# Side-chain choices in a minibinder for the RimO TRAM domain

The target is the TRAM domain of RimO, the ribosomal protein uS12 methylthiotransferase, from Chloroflexus aurantiacus. Its binding site spans β-strands and adjoining loops, with exposed aliphatic and aromatic side chains among polar and acidic ones.

Target sequence: QRWVGRTIKVLIEGNGTADDGSALSIGRSFRDAPEIDGQVFVWGNYPAGTMIPVQVTQATAYDLWGEALS

Starting binder, 93 residues: QSIMNNRELRQSLISLGVRINVAVDSGNRKPRFLDALFKFLDVLEANSGKLRVSPATLRRFQDAIRAVKGSDRKDLDAPLIALREAVREASSQ

Folding the sequences together gives this model.
Amino acid sequence: QRWVGRTIKVLIEGNGTADDGSALSIGRSFRDAPEIDGQVFVWGNYPAGTMIPVQVTQATAYDLWGEALS
Amino acid sequence: QSIMNNRELRQSLISLGVRINVAVDSGNRKPRFLDALFKFLDVLEANSGKLRVSPATLRRFQDAIRAVKGSDRKDLDAPLIALREAVREASSQ
């Protein structure tokens, strides 16, 4: 998982809720991982249209998952 | 297409559930979002046989995916809701 541990900039495009009630935001990488064609899932509720720094905590073949840096 | 094991499929059910909730609850159905969703569904359908769930649950999951893929993009509400329920059922086993 070459992306795990890296910090990337994520443009938030929308919000959702996992089945356990946890808030998730969905976005795409901006400039930091242009080769990633999937979506980036960020734990927490962040406004659509914002660009935030996200530390990647997990990667699959199709998605990155991470936590916003505060 | 990647070969996925049950563990990877289970993680993918979580991300699929969130994508469905965004499309249903927040209404985000922009072309880029739907294109990504449909690519993801193709991969999940191809690998779904490796899910360790009951045969009935697997059939409902596969049928729900096919219903979404076969629907007009302007008529996705019912098939997305059905897929959400199939995902929840599969996740519970």

Binder helix 1 lies across target strand residues L24, I26, F41 and W65, while helix 2 meets target loop residues Q39 and Y62. Each variant is compared with the parent sequence, the best design up to that point, and mutations are always in the binder. All structures and effects on binding here are computed, not measured.

## 1. V22Y and S26N

If V22Y and S26N are made, the binder is predicted to bind about equally well. In the parent sequence, V22 rests against target I26 and S26 grazes target N15. The variant cannot be placed reliably, so contacts do not explain the tolerance. Neither mutation is kept.

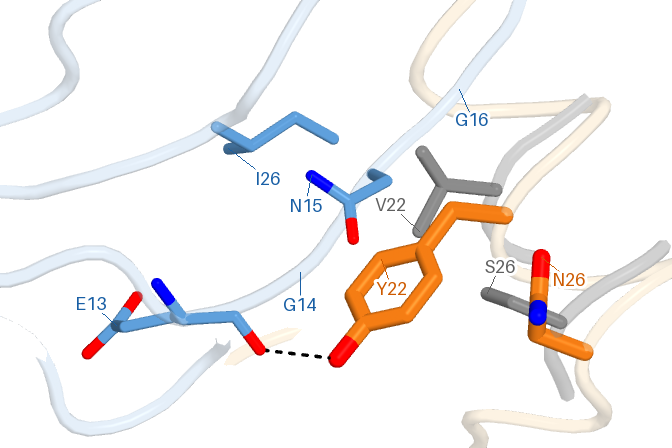
V22Y and S26N near target N15 and I26, with old side chains in gray, new ones in orange and target residues in blue. Throughout, dashed lines are the polar contacts of just the one model drawn; the text follows the consensus of the predictions, so the two can differ.

## 2. R32M and V43S

R32M with V43S is expected to leave binding roughly as is. Binder R32 lies against target R28, pairing two positive charges, and binder V43 contacts target Y62. Relief of repulsion might offset a lost hydrophobic contact, but the new geometry is uncertain. The parent sequence stays.

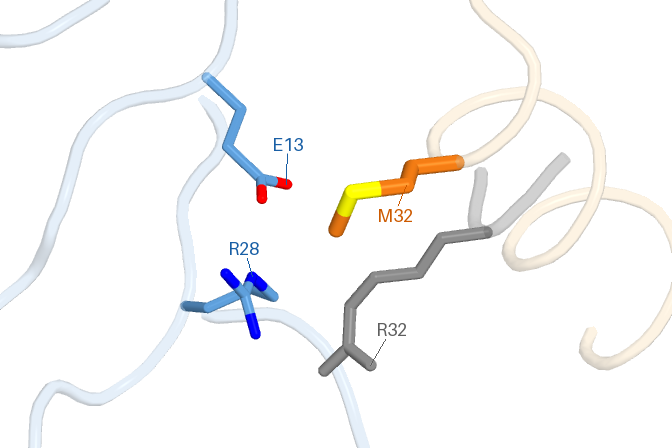
R32M beside target E13 and R28.

## 3. S15F and V22D

Once S15F and V22D are introduced, the modelled binder holds the target more loosely. Binder S15 sits against target F41 and W65 and hydrogen-bonds to target D63. Phenylalanine cannot form that bond and may crowd the rings, while aspartate would bring a charge toward hydrophobic target I26. Without a dependable structure, either could be responsible, and both are dropped.

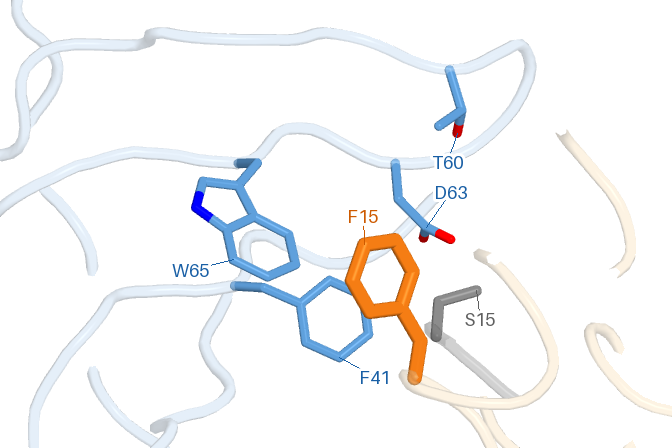
S15F among target F41, T60, D63 and W65.

## 4. Q11S and V18L

If Q11S and V18L are made, predicted binding is worse. Binder Q11 only skims target Q58, T60 and W65, whereas V18 nestles among target A18, L24, I26 and F41. The longer leucine may fit that patch less well, although its placement is unresolved and Q11S may contribute. Neither is retained.

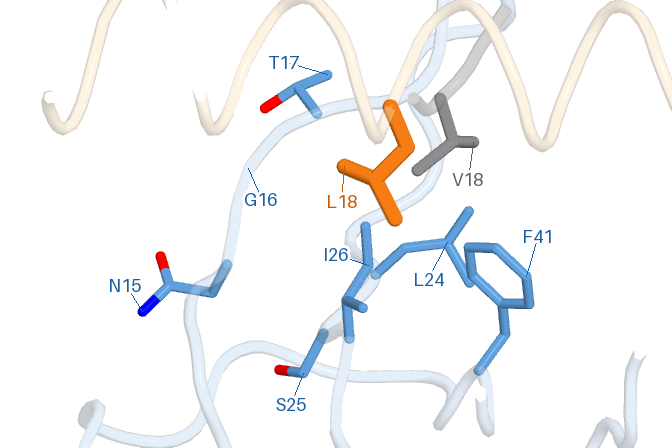
V18L facing target L24, I26 and F41.

## 5. M4L and F33K

M4L with F33K is expected to weaken binding. Binder M4, in a loop, lightly touches target Y62, and F33, in helix 2, leans on target Q39. Replacing a broad nonpolar ring with a flexible, charged chain could cost packing, but the variant's arrangement is too uncertain to tell. The parent sequence stands.

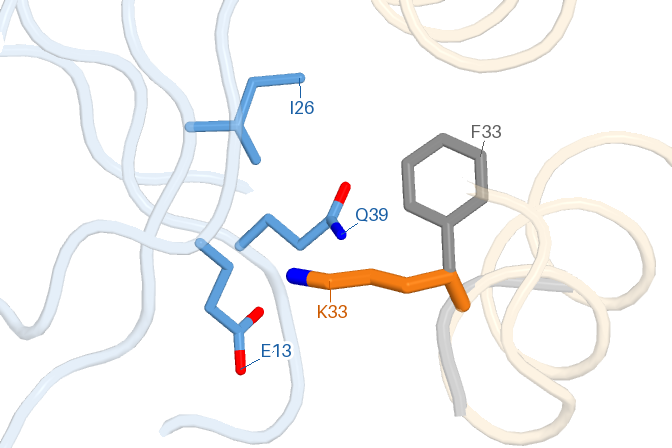
F33K near target E13, I26 and Q39, with the variant overlaid on the parent's pose.

## 6. V18L and V43Y

With V18L and V43Y in place, the binder is predicted to bind much as before. The original valines contact the patch around target L24 and the ring of target Y62, respectively; their replacements have no reliable placement. V18L therefore does not always lower predicted binding, though tyrosine might be masking a cost. The pair is set aside.

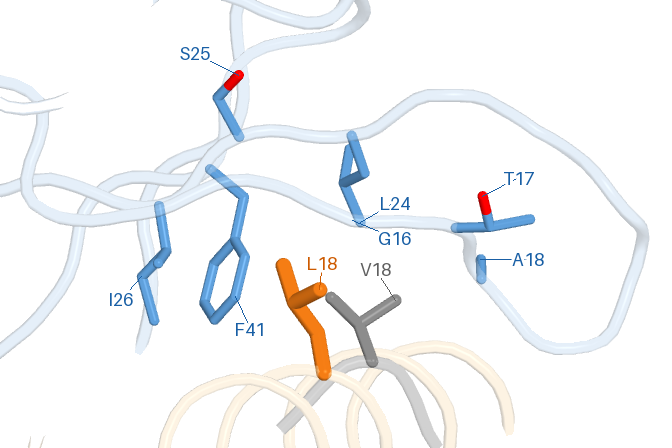
V18L beside target A18, L24, I26 and F41.

## 7. S26Q and F33L

If S26Q and F33L are made, the binder is predicted to bind far better. Binder Q26, like the serine, only brushes target N15. Position 33 switches from target Q39 to E13, and binder A36 now meets target Q39. Binder Q11 also gains contact with target T60, and binder N21 hydrogen-bonds to target D19.

The smaller, still hydrophobic leucine may let the helices settle more favorably, but the two mutations are not separated. This variant becomes the parent sequence.

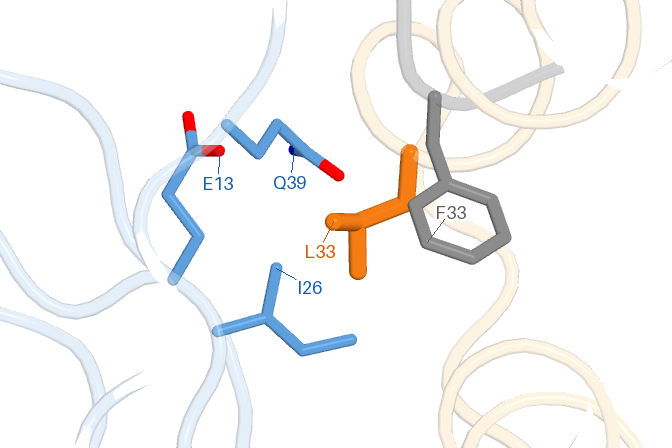
F33L with target E13, I26 and Q39.

## 8. V18Y and Q26Y

V18Y with Q26Y is expected to weaken binding greatly. Binder V18 occupies the hydrophobic patch around target L24 and F41, while Q26 is peripheral, near target N15. A large ring with a polar hydroxyl plausibly overfills the space at 18, though no trustworthy pose confirms this. Both mutations are discarded.

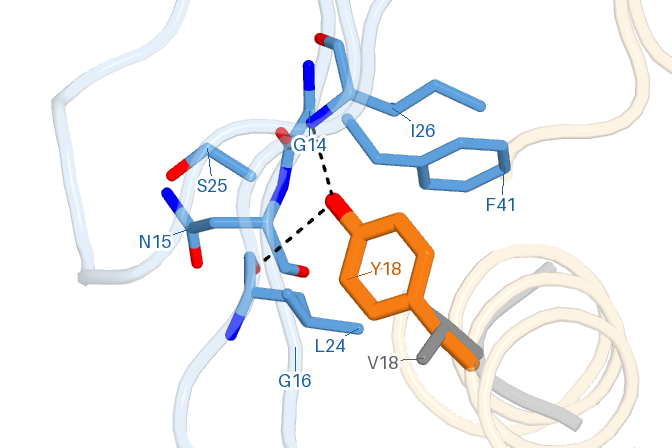
V18Y near target L24, I26 and F41.

## 9. I14P and S15G

Once I14P and S15G are introduced, the modelled binder holds the target more tightly. Proline preserves the contact with target W65, while glycine makes only glancing contact where serine pressed against target F41 and W65. Binder N21 gains a hydrogen bond to target T17 and loses one to target D19. Binder Q26 closes on target N15, and V18 leaves target A18 and I26.

Proline and glycine usually destabilize helices, but here their compactness may allow helix 1 to reseat over the aromatic rings. Both enter the parent sequence.

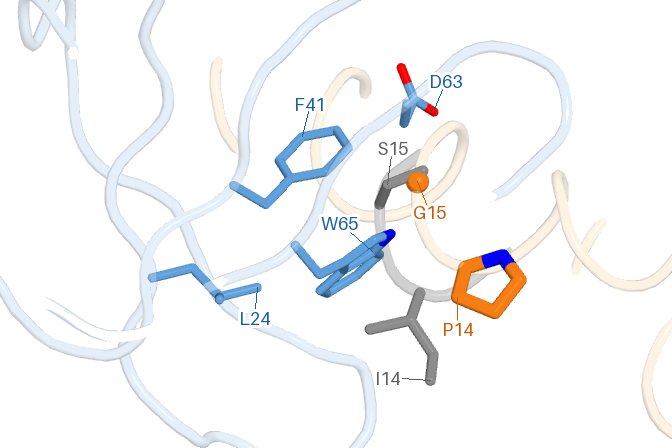
I14P and S15G opposite target L24, F41, D63 and W65.

## 10. N21H and R32E

If N21H and R32E are made, predicted binding is far worse. Binder N21 hydrogen-bonds to the backbone and side chain of target T17; histidine merely rests on target G16. Binder R32 forms a salt bridge with target E13 in this parent, which glutamate loses and could turn into repulsion. Binder P14 also parts from target W65. Either mutation could account for the decline, and neither is kept.

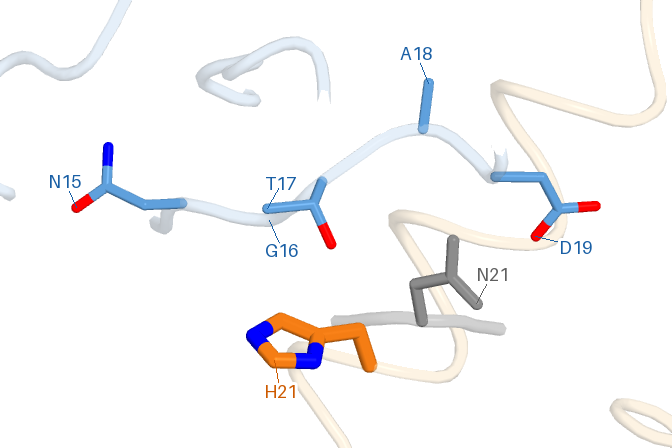
N21H beside target G16, T17 and D19.

## 11. E8L and D25R

E8L with D25R is expected to leave binding about the same. Leucine, like the glutamate, only skims target A61, and arginine just reaches target N15 where aspartate had no steady partner. Gains elsewhere, such as binder M4 against target Y62, may balance losses, including the salt bridge from binder K39 to target D37. The parent sequence is unchanged.

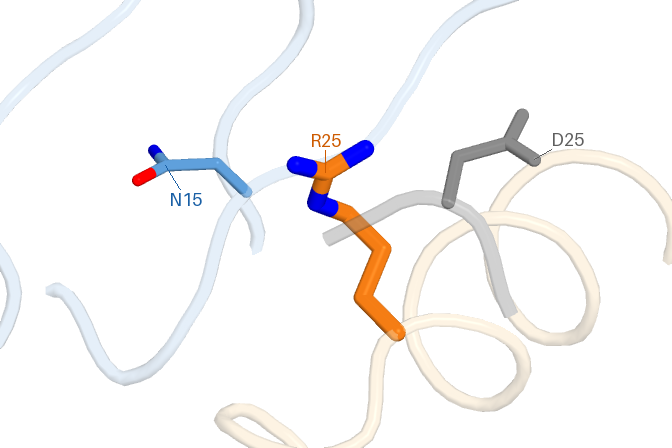
D25R near target N15, with the parent binder overlaid on the new pose.

## 12. R19W and N28T

With R19W and N28T in place, the binder is predicted to bind more loosely. Binder R19 lies along target Q39 and F41 and pairs with target D63. Tryptophan contacts target I26 and Q39 but offers no salt bridge. Threonine loses the hydrogen bond from binder N28 to the backbone of target E13. The new packing apparently fails to repay these and other polar losses, so the pair is dropped.

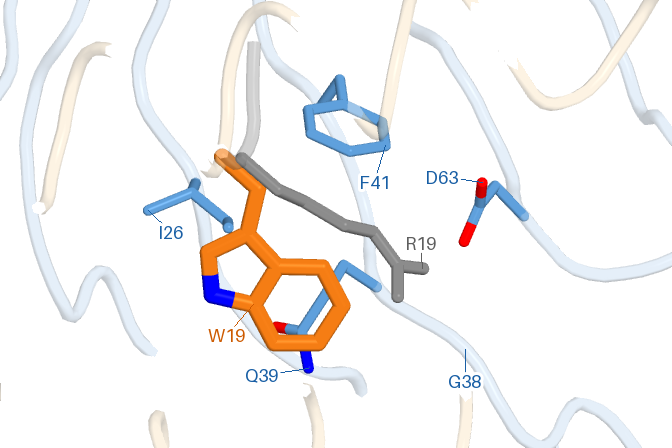
R19W among target I26, Q39, F41 and D63.

## 13. S12L and R19M

If S12L and R19M are made, the binder is expected to bind about equally well. Methionine gives up the salt bridge to target D63 but, unlike tryptophan, stays against both target Q39 and F41. Leucine reaches target Y62, where serine had no stable contact. A flexible chain may suffice at 19, or L12 may compensate. Neither is carried forward.

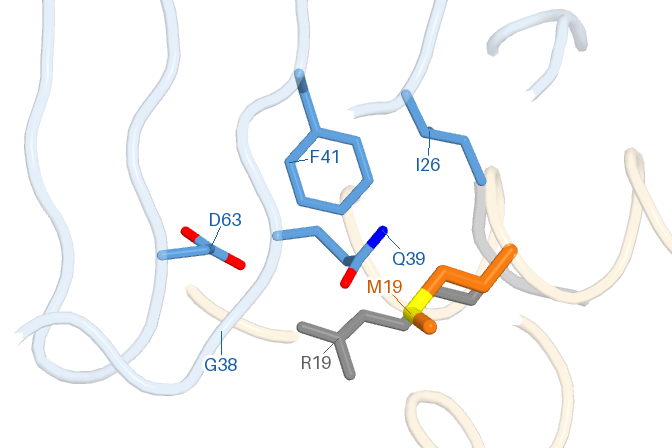
R19M alongside target Q39, F41 and D63.

## 14. P14L and R32Q

P14L with R32Q is predicted to leave binding essentially as is. Leucine keeps contact with target W65 and adds target A18, D20 and W43, while glutamine forfeits the salt bridge to target E13. Binder N21 and N28 each lose a hydrogen bond. Broader packing may simply offset the polar losses, and the parent sequence stays.

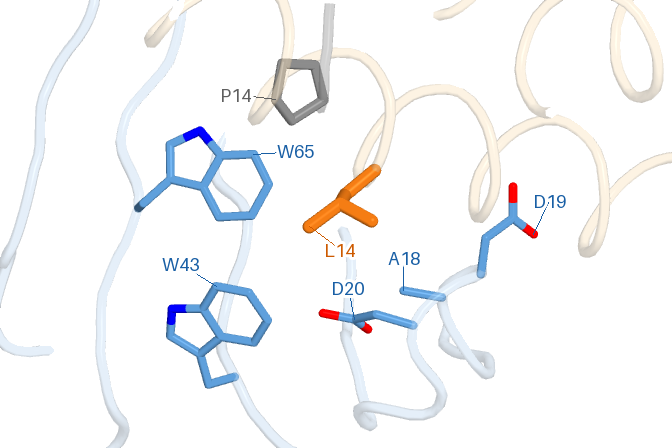
P14L near target A18, D20, W43 and W65.

## 15. R32P and K39A

Once R32P and K39A are introduced, modelled binding remains much as before. The mutations remove salt bridges to target E13 and D37, respectively, while binder L33 gains contact with target I26. Those charge pairs may be worth little, as is common on solvated surfaces, especially since binder R32 also sits near positive target R28. The variant is not adopted.

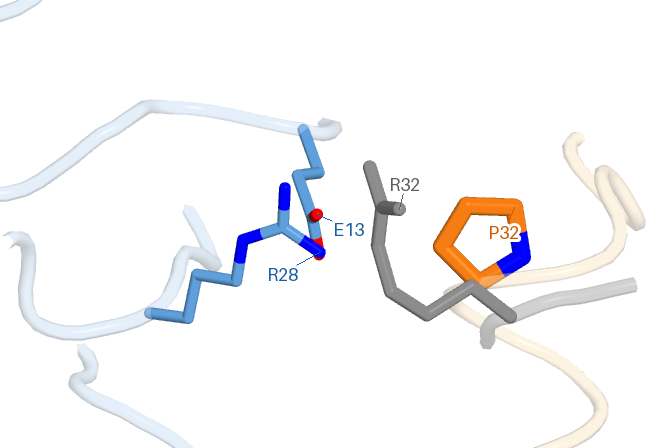
R32P with target E13 and R28.

## 16. G15W and F40H

If G15W and F40H are made, the binder is predicted to bind far worse. Tryptophan adds bulk where glycine faces target F41 and W65, and histidine puts a more polar ring where phenylalanine meets target Y62. Crowding at 15 would agree with variant 3, but the structure is uncertain and neither mutation is isolated. Both are rejected.

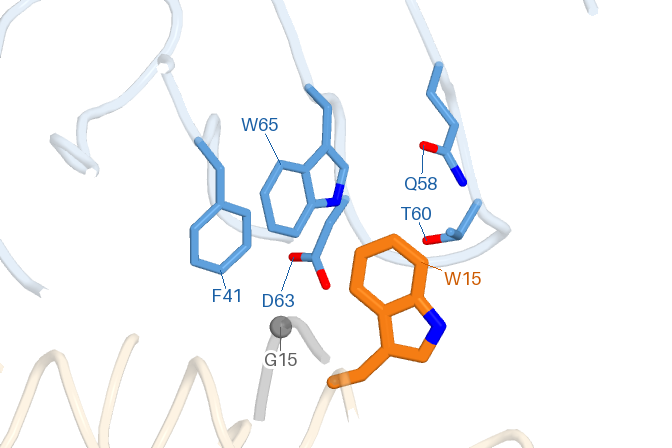
G15W facing target F41, D63 and W65.

## 17. S2I and R32M

S2I with R32M is expected to improve binding. Where serine only grazed target Y62, isoleucine lies against both target Y62 and D37. Methionine exchanges the salt bridge to target E13 for packing and removes the like charge beside target R28. Binder L33 gains contact with target I26, although binder N21, N28 and K39 lose polar interactions.

Since R32M brought no net gain in variant 2, I2 may be the larger contributor, but that comparison involves another parent and V43S. Both mutations join the parent sequence.

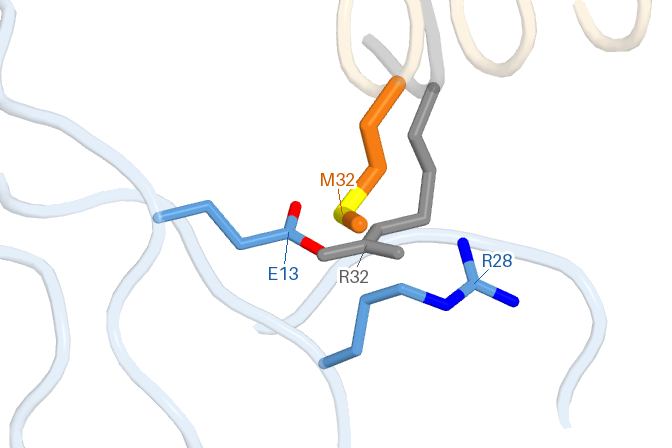
R32M next to target E13 and R28.

## 18. S12M and Q26T

With S12M and Q26T in place, the binder is predicted to bind far more loosely. Position 12 moves from light contact with target T60 and A61 to packing against target Y62. Threonine loses glutamine's contact with target G16, and binder E8 leaves target A61. The short, β-branched threonine may lack reach and suit the helix poorly, though methionine could also disturb the fit. Neither is kept.

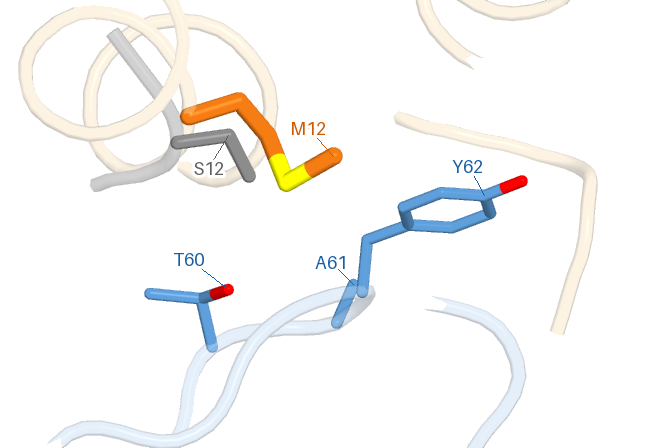
S12M near target T60, A61 and Y62.

## The resulting design

Variant 17 is the best overall, with predicted binding far better than the starting design's. It carries S2I, I14P, S15G, S26Q, R32M and F33L.

Final sequence: QIIMNNRELRQSLPGLGVRINVAVDQGNRKPMLLDALFKFLDVLEANSGKLRVSPATLRRFQDAIRAVKGSDRKDLDAPLIALREAVREASSQ

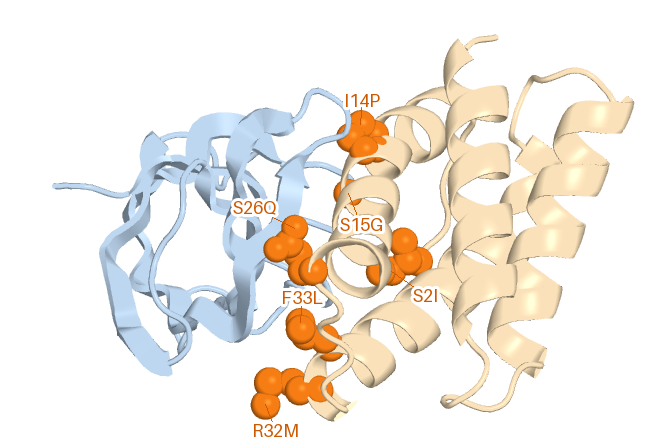
The whole final complex, with the target in pale blue, the binder in pale orange and side chains that differ from the start as orange spheres.

## What the target wants from a binder

Along binder helix 1, the predictions favor compact side chains over the target's hydrophobic strands: proline or leucine at 14 against target W65, glycine at 15, and valine at 18 against target L24 and F41. Polar residues extend this core. Binder R19 lies across target Q39 and F41 to reach D63, with methionine a possible substitute. Binder N21 hydrogen-bonds to target T17 and D19, and binder Q26 reaches target G16.

Elsewhere the predictions mostly favor nonpolar packing. Binder I2, F40 and V43 gather around target Y62, binder L33 meets target I26, and uncharged binder M32 rests on target E13. Binder R88 pairs with target D19, though its contribution is untested, while the salt bridges from binder positions 32 and 39 appear dispensable.

The predictions disfavor variants with large aromatics at binder positions 15, 18 or 19, acids at 22 or 32, lysine at 33, histidine at 21, or threonine or tyrosine at 26. Each of these appears alongside a second mutation, so they are best treated as likely risks to avoid.